A surface that mixes exposed hydrocarbon with many positive charges poses a double problem: a binder must cover the nonpolar groups while leaving the charged ones paired or in water. The site examined here, on a plasmid stabilization system protein, was of this kind, with aliphatic and aromatic side chains lying among helical lysines beside a short strand.

Target sequence: MQYKVNLTKKAVKQLKKLDKHIAREIYNWIVDNLDGCTNPRQHGKGLVGDRSGEWRYRVGNYRIIATIHDDIVTIEVFQIEHRSTVYKLKR

Starting minibinder, 66 residues: QSAKSMSLKTVFDNIFKILDYREQKGKLDQMSEGARLDLERRHRESKAILDAFLASRGEDEEEEQQ

All structures and effects on binding were computed, and none was measured.

In the starting model, Leu8, Phe12, Ile15 and Phe16 of the binder's first helix covered a patch that included target Leu7, Leu15 and Tyr27. Binder Asp20 and Glu23 paired with target Lys20, and the second helix lay against target Lys9, Val12 and Lys16. Each step introduced one mutation into the parent, meaning the best design up to that point.

## Step 1: K9Q

Scoring of K9Q placed its predicted binding level with the parent's. Binder Lys9, in the first helix, only grazed target Tyr27, and glutamine did the same. The charge at this peripheral position seemed to matter little, and lysine was retained.

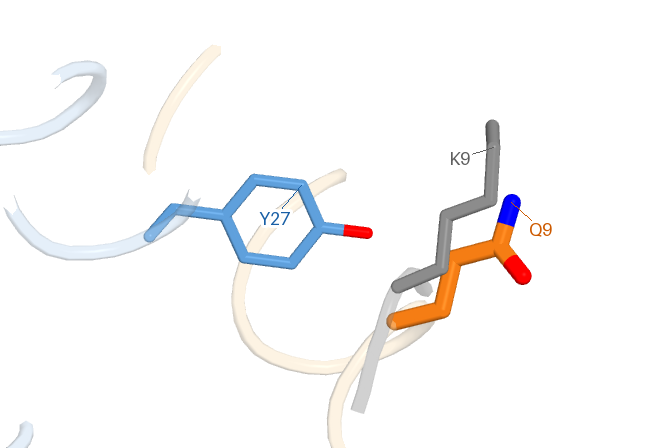
K9Q beside target Tyr27, with the old side chain in gray, the new one in orange and the target in blue. Only one of the repeated predictions is pictured each time, with dashes for its possible hydrogen bonds; a bond that most other predictions lack is treated as absent in the text.

## Step 2: L8M

L8M appeared to have no effect on modelled binding. Leu8, early in the first helix, rested on target Val5, Leu7 and Asp35. Methionine exchanged target Leu7 for Ile30, while binder Val11 picked up the Leu7 contact. Nonpolar packing was apparently redistributed without net benefit, and the parent stood.

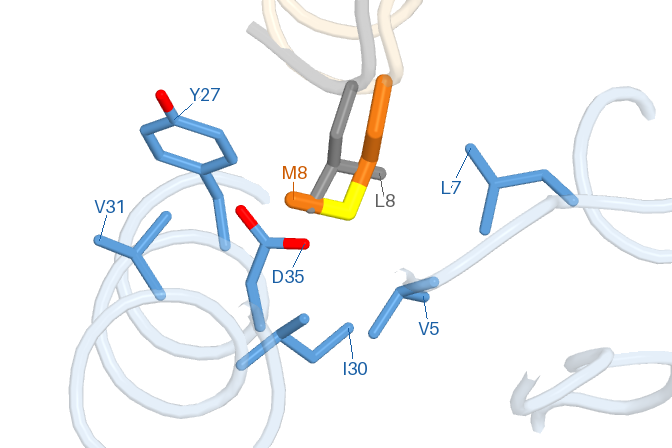
L8M among target Val5, Leu7, Tyr27, Ile30, Val31 and Asp35.

## Step 3: I15L

Given I15L, the variant was expected to surpass the parent in binding the target. Ile15 of the first helix had touched target Val12, Leu15 and Lys16; leucine gave up Val12, and the pose shifted. Binder Met6 and Leu8 gained backbone hydrogen bonds to the backbones of target Leu7 and Val5, respectively. Binder Leu8 also reached target Tyr27, while binder Leu19 left target Lys16.

Leucine branches farther from the backbone than isoleucine and suits a helix better, which may have let the binder settle against the target strand. I15L was carried forward.

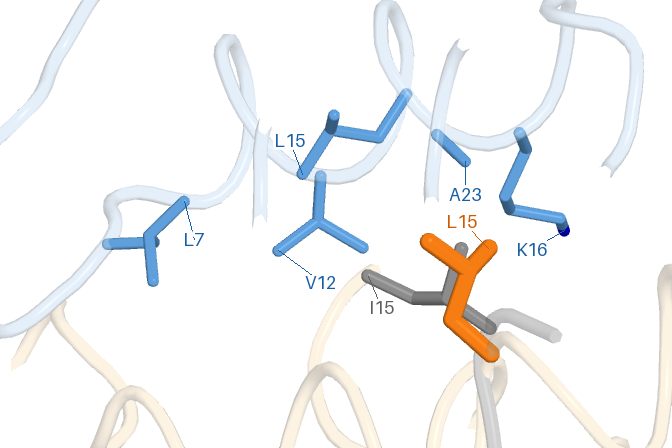
I15L with target Leu7, Val12, Leu15, Lys16 and Ala23.

## Step 4: L54Q

L54Q ranked alongside the new parent in predicted binding. Leu54, in the second helix, lay against target Lys9, Val12 and Lys13. Glutamine kept only Lys9 but added hydrogen bonding to it, including to its backbone. The polar gain plausibly offset the lost packing, and the mutation was set aside.

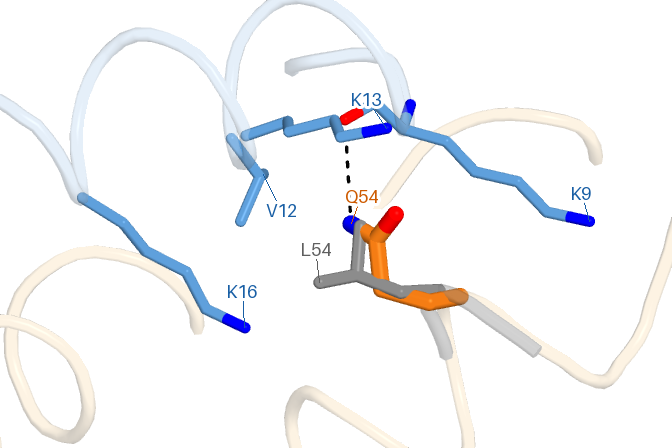
L54Q facing target Lys9, Val12, Lys13 and Lys16.

## Step 5: F12D

F12D appeared to impair computed binding severely. Phe12 of the first helix had nestled among target Leu7, Leu15 and Tyr27. The variant could not be positioned reliably, so its contacts were unknown. A short carboxylate would probably leave this hydrophobic patch unfilled and be costly to remove from water. Phenylalanine stayed.

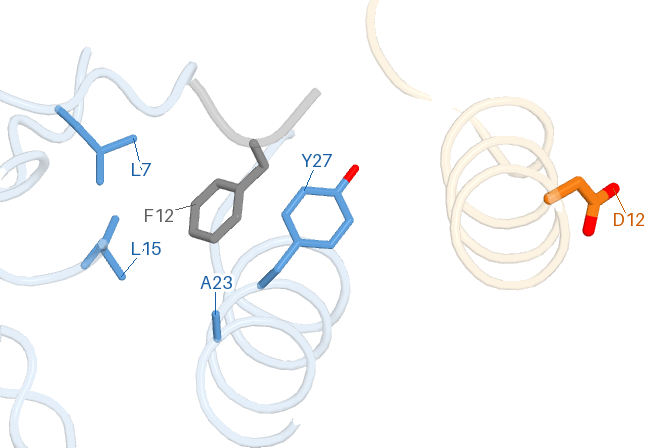
F12D superimposed on the parent's pose, with target Leu7, Leu15, Ala23 and Tyr27.

## Step 6: F53Y

With F53Y, the variant was expected to fall short of the parent in binding. Phe53, in the second helix, contacted target Thr8, Lys9 and Val12, whereas tyrosine lay against target Leu7 and hydrogen-bonded to its backbone. In the shifted pose, binder Leu19 reached target Lys16 and binder Arg57 reached target Asn6. However, binder Met6 and Leu8 lost their backbone bonds to the strand, and Leu8 left target Tyr27. The hydroxyl may have competed with the binder's own backbone for that strand. The parent was kept.

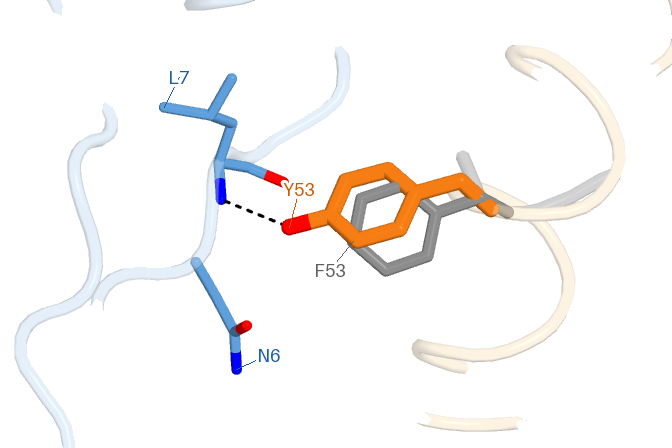
F53Y near target Asn6 and Leu7, with the parent superimposed on the new pose.

## Step 7: K9R

Scoring put K9R level with the parent in predicted affinity. Binder Lys9 had no persistent partner in this parent, while arginine hydrogen-bonded to target Tyr27. A bond at the rim competes with water, which could explain the lack of gain. Arginine was not adopted.

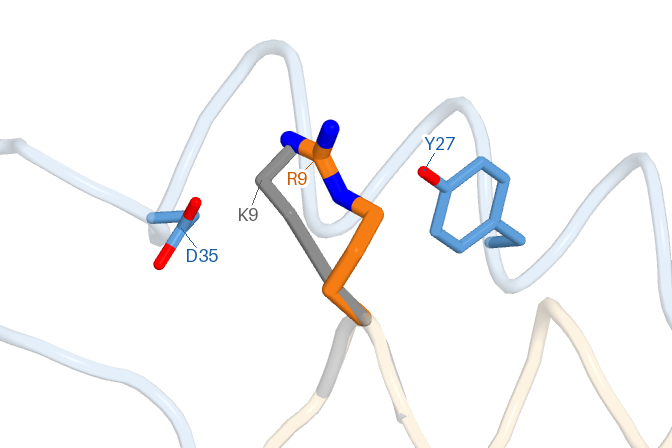
K9R with target Tyr27 and Asp35.

## Step 8: L15M

L15M appeared to weaken modelled binding. Methionine preserved the contacts with target Leu15 and Lys16 and added Val12, so lost contacts did not explain the result. Isoleucine had also touched Val12 and ranked below leucine, suggesting that shape mattered more here than reach. Leucine remained.

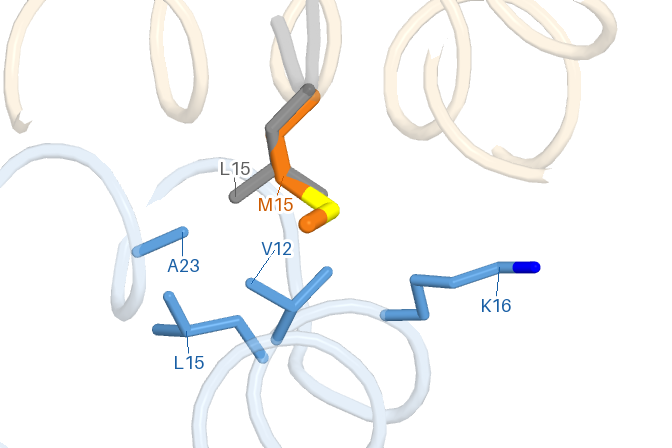
L15M against target Val12, Leu15, Lys16 and Ala23.

## Step 9: S46G

Given S46G, the variant was expected to bind better than the parent. Neither serine nor glycine at this second-helix position made a lasting contact with the target, so the contacts offered no explanation. Glycine usually destabilizes helices, although an indirect effect on how the binder's helices fitted together was possible. S46G joined I15L in the parent.

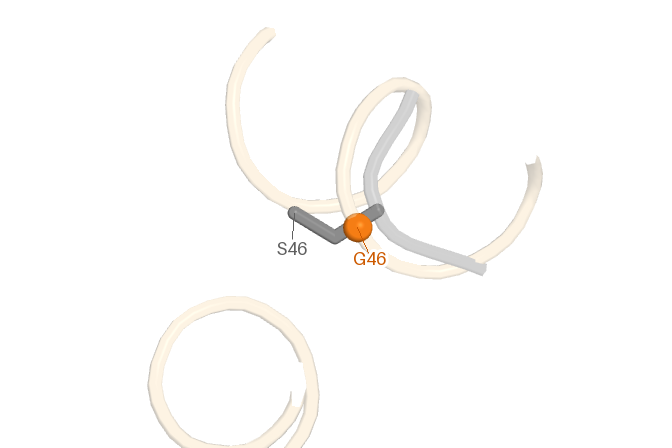
S46G, with no target residue near enough to be shown.

## Step 10: S7N

The prediction for S7N placed it level with the parent. Ser7, in the loop before the first helix, brushed target Val5 and Asn6, as did asparagine. The amide found no new partner, and serine was kept.

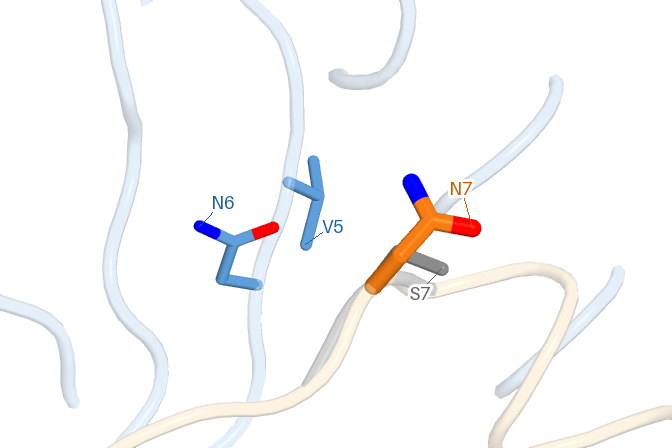
S7N next to target Val5 and Asn6.

## Step 11: F12W

F12W appeared to reduce predicted binding greatly. Tryptophan kept target Tyr27 and reached Arg24 but lost Leu7 and Leu15, and binder Val11 parted from target Val12. The indole was probably too large for the space that the phenyl ring occupied. Together with the aspartate result, this implied a need for both nonpolar character and matching size. Phe12 was retained.

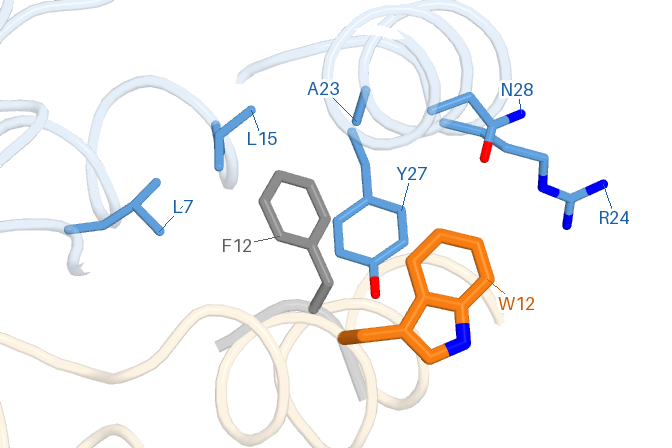
F12W amid target Leu7, Leu15, Ala23, Arg24, Tyr27 and Asn28.

## Step 12: L54E

With L54E, the variant was expected to equal the parent in binding. Glutamate left target Lys9, stayed against Val12 and Lys13, and gained both packing and a salt bridge with Lys16. As with glutamine, a polar interaction seemed to compensate for leucine on this lysine-rich edge. The parent was unchanged.

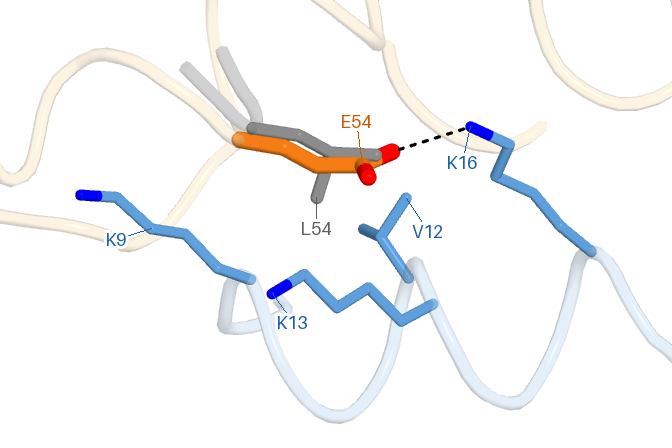
L54E facing target Lys9, Val12, Lys13 and Lys16.

## Step 13: S7T

Scoring of S7T left computed binding about where it was. Threonine skimmed target Leu7 as well as Val5 and Asn6, but these contacts were apparently too light for the added methyl group to count. Serine again stayed in the binder loop.

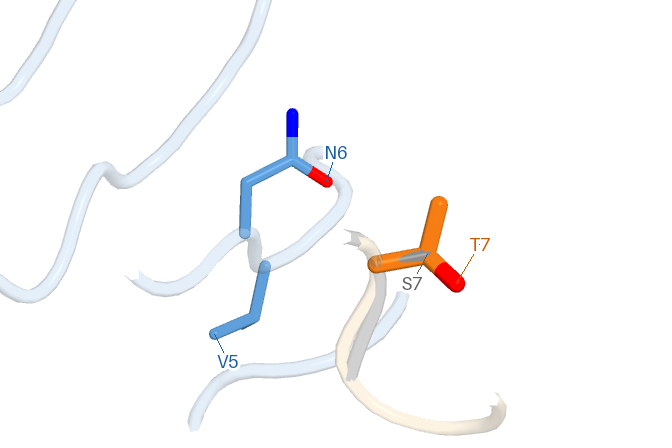
S7T next to target Val5 and Asn6.

## Step 14: G58S

G58S appeared to make no difference to predicted binding. Gly58, in the loop after the second helix, had only a glancing contact with target Lys9, and serine made no consistent contact. Little seemed to be at stake there, and glycine was kept.

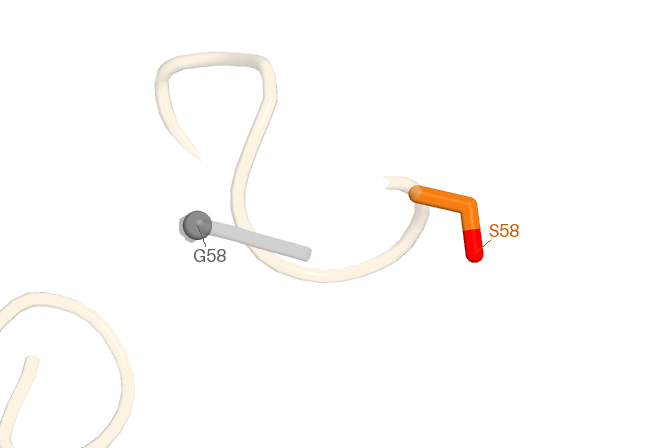
G58S, with the parent superimposed on the new pose and no target residue close enough to draw.

## Step 15: F53Y

Given F53Y, now in a parent carrying S46G, the variant was expected to fall far short of that parent in binding. Tyrosine kept target Val12, lost Thr8 and Lys9, and again hydrogen-bonded to the Leu7 backbone. The pose moved, breaking the strand bonds of binder Met6 and Leu8 and separating binder Val11 from target Leu7.

Binder Leu19 gained target Lys16, and binder Arg57 formed a salt bridge with target Glu76, but these did not make up the loss. The recurrence supported the inference that the hydroxyl disrupted backbone pairing, and Phe53 remained.

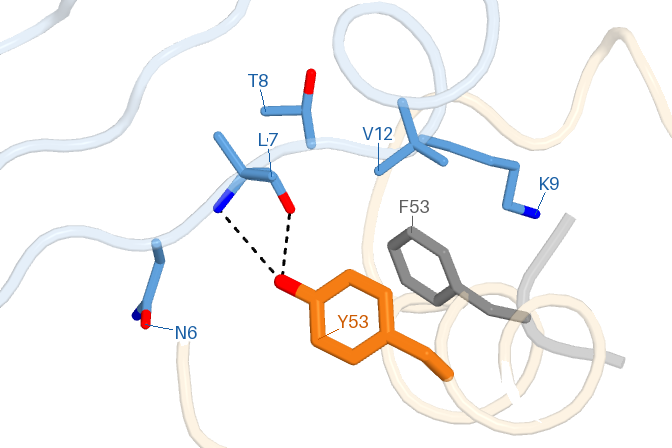
F53Y with target Asn6, Leu7, Thr8, Lys9 and Val12.

## Step 16: D20E

D20E ranked level with the parent in modelled binding. Both acids formed a salt bridge from the first helix to target Lys20, whose flexible side chain presumably accommodated the extra methylene. Aspartate was retained.

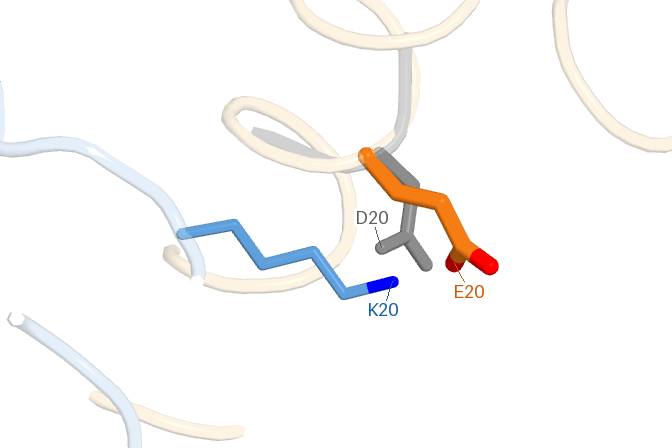
D20E opposite target Lys20.

## Step 17: F16Q

F16Q appeared to impair predicted binding. Phe16 of the first helix had covered target Ala23, Arg24 and Tyr27. Glutamine replaced that packing with a hydrogen bond to Arg24, and binder Phe12 lost target Leu7. The amide seemed a poor substitute for a broad nonpolar face, and it was not carried forward.

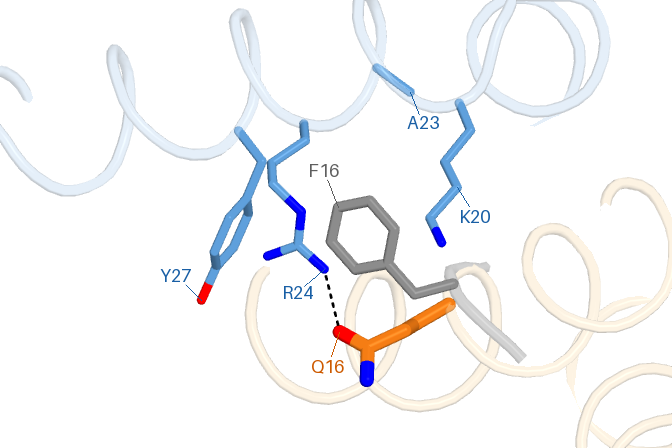
F16Q with target Lys20, Ala23, Arg24 and Tyr27.

## Step 18: D51A

With D51A, the variant was expected to match the parent in binding. Asp51 of the second helix had formed a salt bridge with target Lys16, whereas alanine had no stable partner. The ion pair may have repaid little more than its desolvation cost. The parent stood.

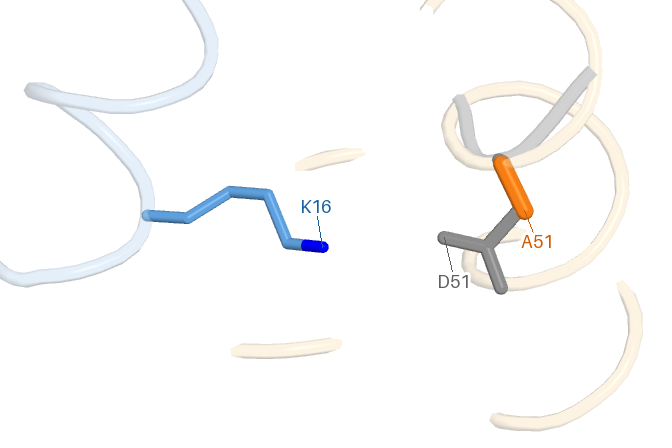
D51A near target Lys16.

## The resulting design and the preferences of the site

The best design carried I15L/S46G. It ranked far above the start in predicted binding, and its interface was modelled with confidence.

Final sequence: QSAKSMSLKTVFDNLFKILDYREQKGKLDQMSEGARLDLERRHREGKAILDAFLASRGEDEEEEQQ

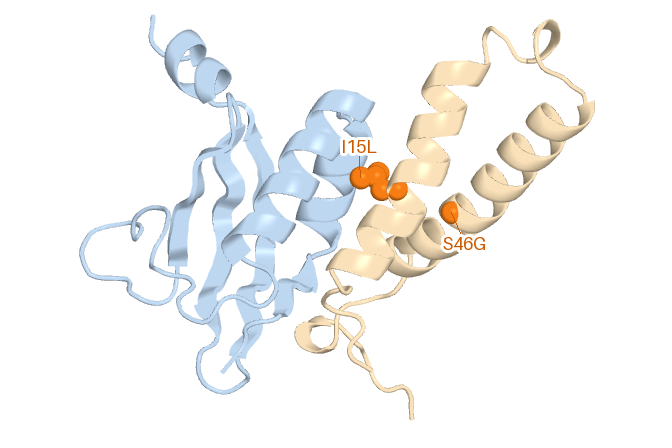
The final complex, with the target in pale blue, the binder in pale orange and the I15L/S46G positions as orange spheres.

The predictions favored a closely fitted nonpolar face on the first helix, with binder Leu8, Val11, Phe12, Leu15 and Phe16 covering the patch around target Leu7, Leu15 and Tyr27. Binder position 12 strongly preferred phenylalanine to aspartate or tryptophan, position 15 preferred leucine to isoleucine or methionine, and position 16 preferred phenylalanine to glutamine. Position 8 accepted methionine when tested in the starting design. On the second helix, the models favored glycine at 46, for unresolved reasons, and phenylalanine at 53, which left binder Met6 and Leu8 paired with the target strand.

Around this core, binder Asp20 and Glu23 met target Lys20, with either acid serving at position 20, and binder Arg22, which was never varied, bonded to the target backbone. Binder positions 7, 9, 51, 54 and 58 tolerated the substitutions tried, and extra polar contacts at the rim brought no predicted gain. The changes to avoid, on this evidence, were polar or oversized side chains in the core and a hydroxyl on the ring at position 53.